User: An isoleucine on a helix of the target, a DUF465 domain-containing protein from Eubacteriales, sits ringed by an antibody Fv's heavy-chain loops.

Target: MCEMTDLERLAAYDRMYADLLREREQVLSNMERLRAAGKNRGVTYQQLLAQKLTVQNLIGRFEIYGIRET

Starting Fv: VH: EVQLVQSGAEVKKPGSSVKVSCKASGGTFKNYAISWVRQAPGQGLEWMGGILPIIGRTNYAQKFQGRVTITADESTSTAYMELSSLRSEDTAVYYCARAPIFYTKPNSNDFSWGQGTLVTVSS VL: NFMLTQPHSVSESPGKTVTISCTRSSGNILRDDVYWYQQRPGSAPTTVIYRDGNRPSGVPDRFSGSIDSSSNSASLTISGLKTEDEADYYCQSANIARLIGVFGGGTKLTVL

How is the site arranged?

Advisor: That is target Ile64. The heavy chain (HC) gathers around it, while the light chain (LC) covers neighboring helical surface. Antibody residues carry HC or LC and are numbered sequentially along each chain. All structures and outcomes here are computed predictions, untested by experiment.

User: Judge HC Ile55→Val: does binding drop?

Advisor: No, predicted binding climbs. Both side chains rest against target Ile64 and Tyr65 from CDR-H2, so the contacts alone don't explain the gain; the shorter valine may fit more comfortably. This mutant becomes the parent sequence, the baseline for further changes.

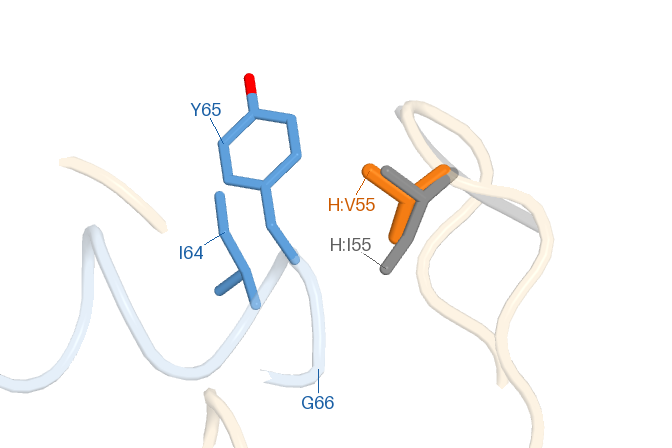
HC Ile55→Val, with the old side chain gray, the new one orange, and target Ile64, Tyr65 and Gly66 blue. In every panel, a dashed line is a polar contact in that particular model; some don't hold up in repeat predictions, and the text doesn't count them.

User: Suppose someone swaps in LC Arg31→Gly. Is that an upgrade?

Advisor: No, a predicted downgrade. This CDR-L1 arginine forms a salt bridge with target Glu25 and leans on Leu28. Glycine keeps no lasting contact, which apparently outweighs any relief from the positive charge of nearby target Arg24.

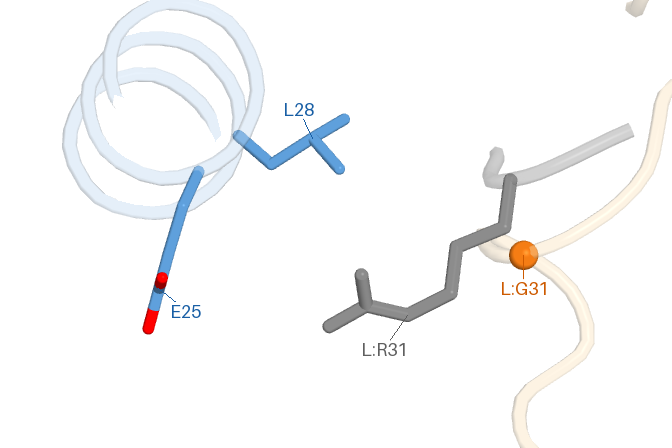
LC Arg31→Gly beside target Glu25 and Leu28.

User: Your verdict on HC Leu52→Asn: help, hindrance or neither?

Advisor: A hindrance, as modelled. In CDR-H2, leucine's packing against target Ile64 gives way to a hydrogen bond with that residue's backbone. Hydrophobic contact seems worth more here.

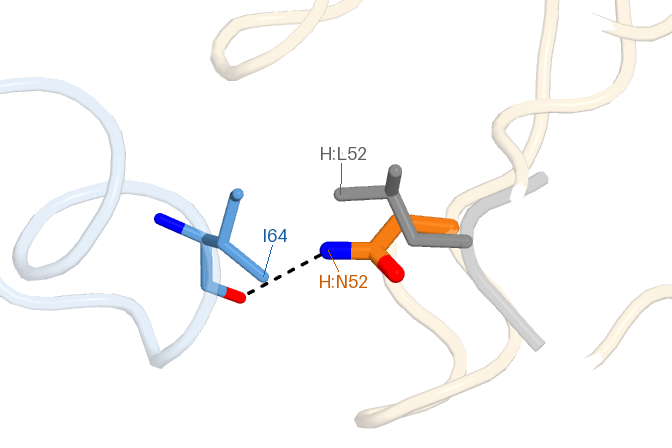
HC Leu52→Asn beside target Ile64.

User: Classify binding with LC Ala97→Leu: increased, decreased or unchanged?

Advisor: Sharply decreased, in the prediction. The CDR-L3 alanine lies against target Gly60, and the mutant has no reliable placement. Glycine allows a close approach to the helix, probably leaving too little room for leucine.

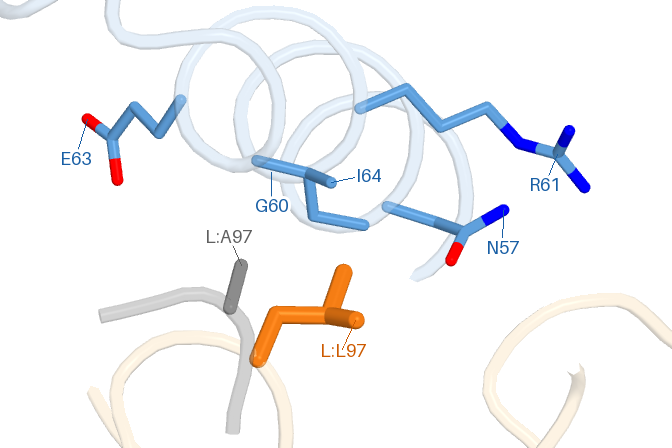
LC Ala97→Leu near target Asn57, Gly60 and Ile64.

User: Assess whether HC Leu52→Val with HC Arg57→Ser damages binding.

Advisor: It does; predicted binding suffers. The leucine nestles against target Ile64 and the arginine, also in CDR-H2, lies near target Arg68, whereas both replacements merely graze Ile64. Looser packing is plausible, but neither change can be blamed alone.

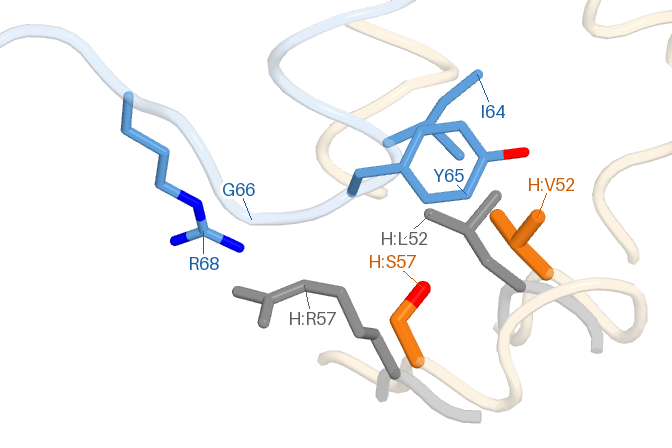
HC Leu52→Val and HC Arg57→Ser near target Ile64 and Arg68.

User: Judge HC Arg57→Asp: does binding drop?

Advisor: Yes, it is predicted to drop steeply. Arginine sits near the like-charged target Arg68, so an acid looks attractive, yet no dependable binding arrangement emerges. Simple charge pairing doesn't explain this.

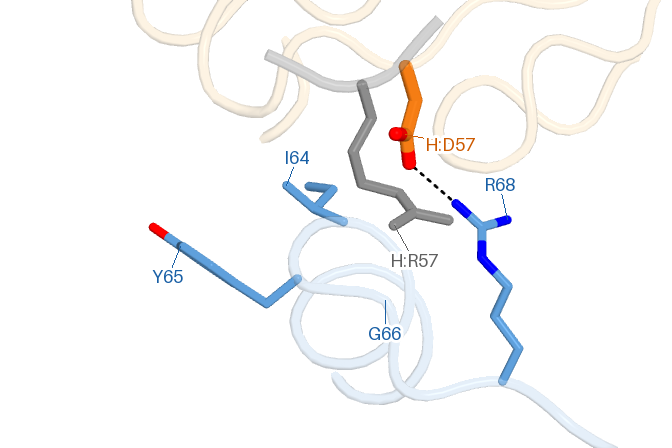
HC Arg57→Asp near target Ile64, Gly66 and Arg68.

User: Would HC Val55→Thr be an upgrade?

Advisor: No, a computed downgrade. Threonine keeps valine's contacts with target Ile64 and Tyr65 and hydrogen-bonds to the Ile64 backbone. HC Phe102 gains target Asn57 and Gly60, while LC Ser70 loses target Arg35. Burying a hydroxyl may cost more than its bond repays.

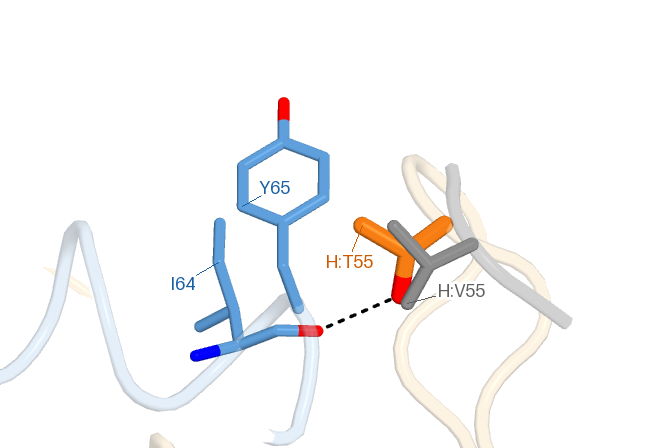
HC Val55→Thr beside target Ile64 and Tyr65.

User: Is HC Arg57→Leu with LC Asp33→Leu a help, a hindrance or neither?

Advisor: A major predicted hindrance. In the parent sequence, the arginine neighbors target Arg68 and the CDR-L1 aspartate hydrogen-bonds to target Gln56. The double mutant cannot be placed with confidence, and the two effects can't be separated.

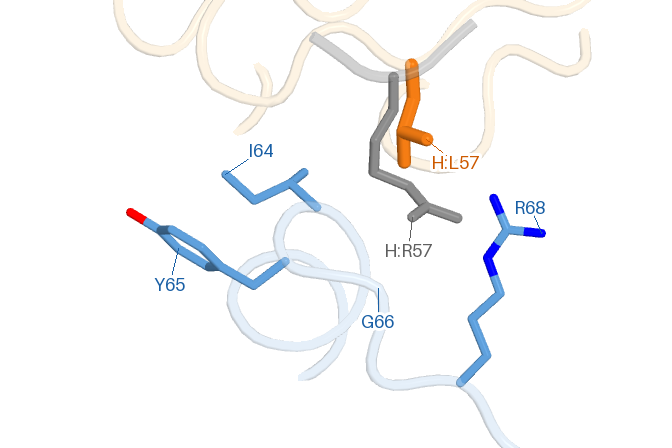
HC Arg57→Leu near target Ile64, Tyr65 and Arg68.

User: Classify the effect of LC Asn95→Arg on binding.

Advisor: Essentially unchanged, as modelled. The CDR-L3 asparagine only brushes target Glu63, while arginine forms a salt bridge with it, and LC Arg31 gains a backbone hydrogen bond to target Gln56. The cost of stripping water from the charges may cancel the benefit. The parent sequence stays.

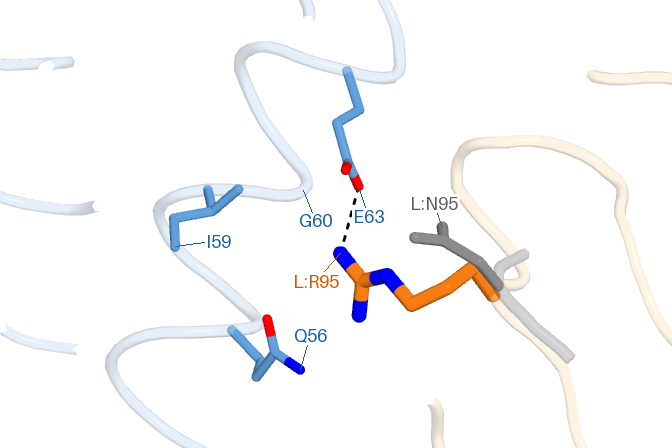
LC Asn95→Arg near target Gln56 and Glu63.

User: Assess whether LC Leu30→Tyr damages binding.

Advisor: It doesn't; predicted binding is stable, though the change isn't kept. The CDR-L1 leucine contacts target Leu28 and makes a backbone hydrogen bond to Lys52; tyrosine just skims Leu28 and Glu32. LC Arg31, LC Ser70 and LC Ala97 lose packing, but HC Phe102 gains target Asn57 and Gly60, perhaps compensating.

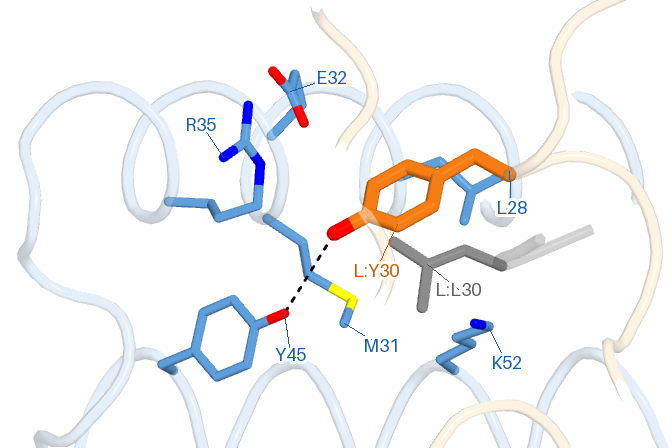
LC Leu30→Tyr near target Leu28, Glu32 and Lys52.

User: Judge HC Arg57→Ile: does binding drop?

Advisor: Yes, computed binding falls heavily. Removing the positive charge beside target Arg68 again leaves no trustworthy pose. With both acidic and hydrophobic replacements faring badly, arginine seems to supply something its contacts don't reveal.

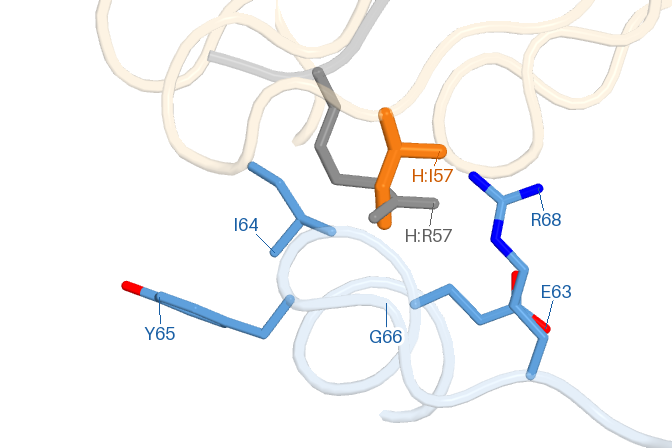
HC Arg57→Ile near target Glu63, Ile64 and Arg68.

User: Suppose LC Asn95→Asp goes in. An upgrade?

Advisor: No, a large predicted downgrade. Asparagine lightly touches target Glu63; with aspartate, the complex becomes uncertain. Repulsion between acids is a likely reason, consistent with arginine being tolerated here.

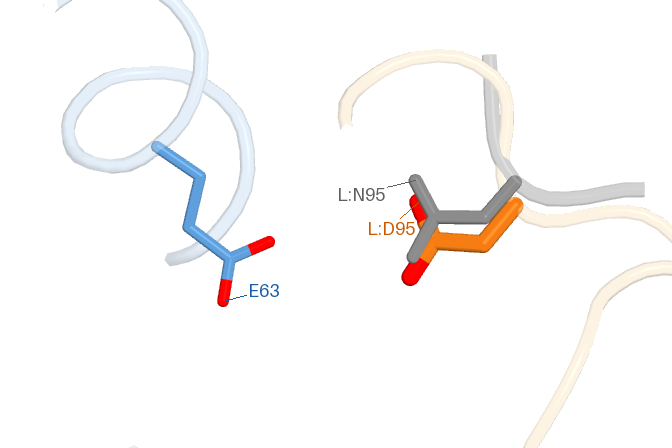
LC Asn95→Asp beside target Glu63.

User: What is your verdict on LC Asp33→Glu?

Advisor: A big help to predicted binding. Glutamate keeps the hydrogen bond to target Gln56, and its extra methylene plausibly enables the new packing against Leu53. LC Leu30 now presses on target Lys52, LC Asp32 gains a backbone hydrogen bond to that lysine, and LC Arg51 switches its hydrogen bond from target Asn57 to the Leu53 backbone. This becomes the parent sequence.

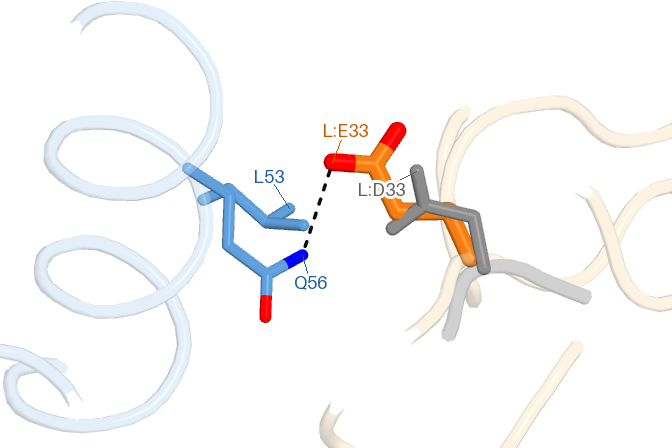
LC Asp33→Glu beside target Leu53 and Gln56.

User: Classify binding after LC Asp52→Trp.

Advisor: Greatly decreased, by prediction. The CDR-L2 aspartate's salt bridge with target Lys52 disappears, and tryptophan meets target Arg24, Leu28 and Gln56 in a shifted pose. HC Phe102 gains packing and LC Arg31 pairs with target Glu69, but LC Leu30 loses target Met31 and Lys52. The network around that lysine probably positions the light chain.

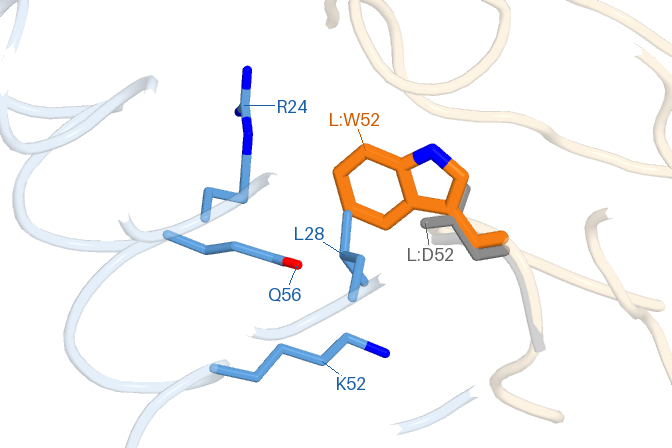
LC Asp52→Trp, with the old binder overlaid on the new pose, near target Arg24, Leu28, Lys52 and Gln56.

User: Assess whether LC Ala97→Lys damages binding.

Advisor: It does; modelled binding suffers. Lysine retains alanine's contact with target Gly60, reaches Ile64 and hydrogen-bonds to Asn57. Other hydrogen bonds appear, but LC Arg98 loses its salt bridge with target Glu63. As with leucine, bulk here may disturb the loop's fit.

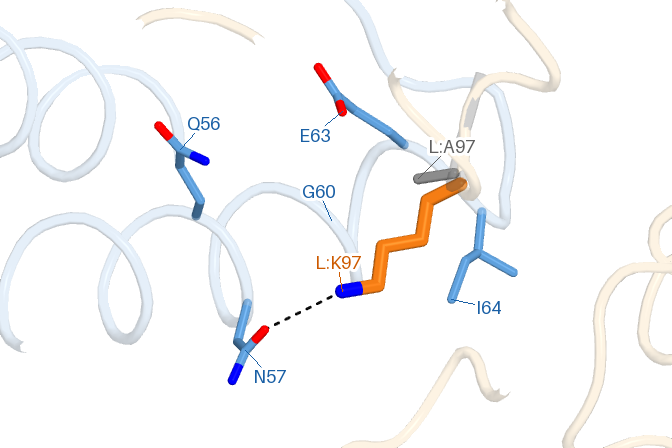
LC Ala97→Lys near target Asn57, Gly60, Glu63 and Ile64.

User: Judge LC Arg31→Leu: does binding drop?

Advisor: Yes, it is expected to drop. Leucine preserves the packing against target Leu28 but loses the salt bridge with Glu25. Together with the glycine mutant, this suggests the charge pair matters.

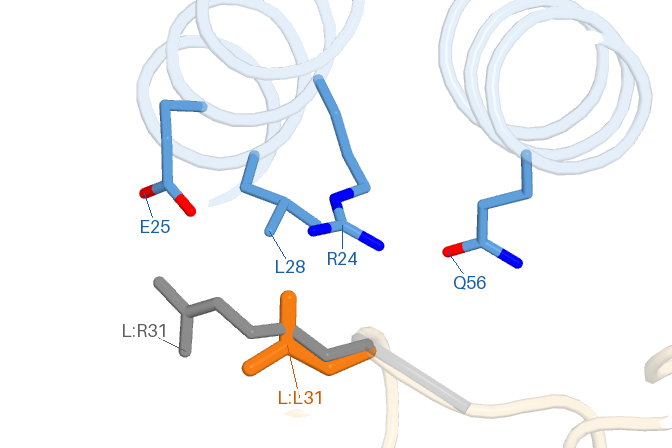
LC Arg31→Leu near target Arg24, Glu25 and Leu28.

User: Suppose someone combines LC Asp32→Ser and LC Gly53→Asn. An upgrade?

Advisor: Yes, a predicted upgrade. In CDR-L1, serine keeps aspartate's backbone hydrogen bond to target Lys52. In CDR-L2, asparagine brushes target Gln46, Leu49 and Leu53, where glycine has no stable contact. These faint contacts don't clearly explain the gain, and neither change earns sole credit. Both join the parent sequence.

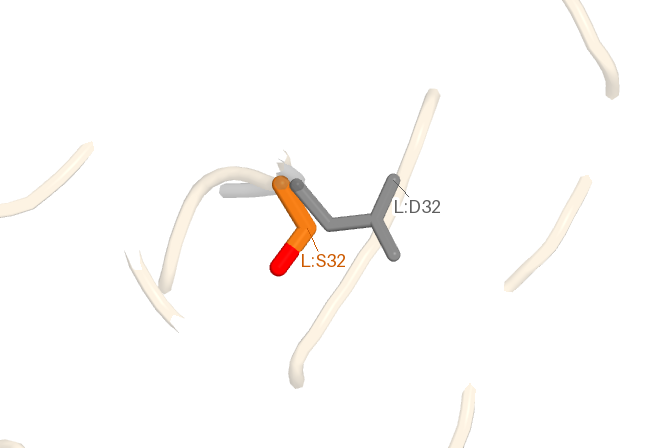
LC Asp32→Ser, with no target residue close enough to draw.

User: Your verdict on HC Val55→Leu with LC Arg98→Thr?

Advisor: A severe hindrance, as computed. Leucine keeps valine's contact with target Tyr65 but loses Ile64. In CDR-L3, arginine's packing and salt bridge with target Glu63 dwindle to threonine's glancing contact with Glu63 and Arg68. Either loss could be responsible.

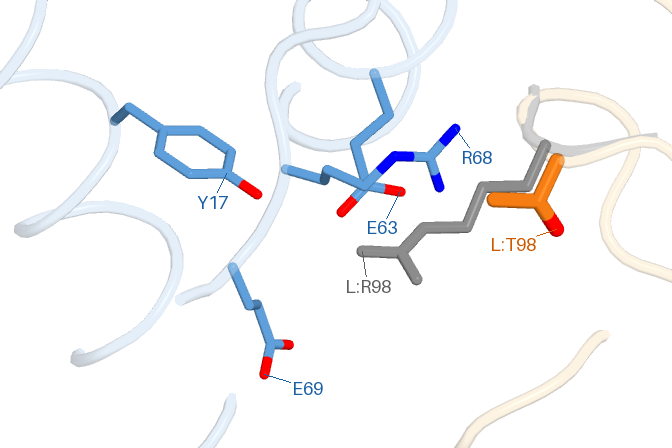
LC Arg98→Thr near target Tyr17, Glu63, Arg68 and Glu69.

User: Which design is best overall, and what does this target want?

Advisor: The best carries HC Ile55→Val, LC Asp32→Ser, LC Asp33→Glu and LC Gly53→Asn, and is predicted to bind far better than the start, with a confidently modelled interface.

Final Fv: VH: EVQLVQSGAEVKKPGSSVKVSCKASGGTFKNYAISWVRQAPGQGLEWMGGILPIVGRTNYAQKFQGRVTITADESTSTAYMELSSLRSEDTAVYYCARAPIFYTKPNSNDFSWGQGTLVTVSS VL: NFMLTQPHSVSESPGKTVTISCTRSSGNILRSEVYWYQQRPGSAPTTVIYRDNNRPSGVPDRFSGSIDSSSNSASLTISGLKTEDEADYYCQSANIARLIGVFGGGTKLTVL

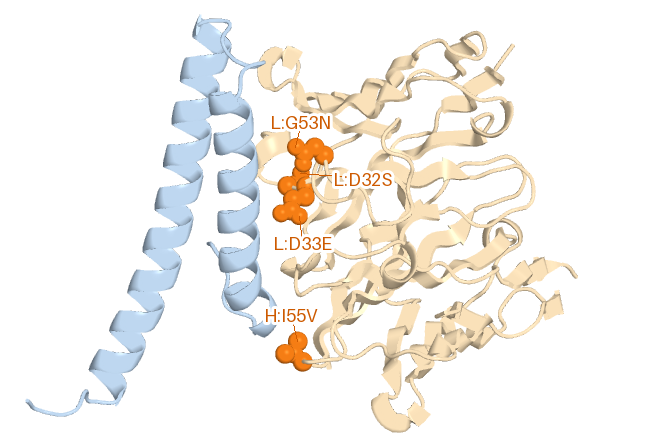
The final complex, target pale blue and binder pale orange, with side chains that differ from the start as orange spheres.

The predictions favor hydrophobic cover for target Ile64 and Tyr65, supplied by HC Leu52, HC Val55 and HC Ile101. They favor LC Glu33 reaching target Leu53 and Gln56, LC Ser32 and LC Asn53 as a pair, and salt bridges from LC Asp52 to target Lys52, LC Arg31 to target Glu25 and probably LC Arg98 to target Glu63. They also favor keeping LC Ala97 small against target Gly60, and retaining HC Arg57 despite its positive neighbor.

They disfavor polar replacements for HC Leu52 or HC Val55, an acid in place of LC Asn95, and trading those salt bridges for extra packing.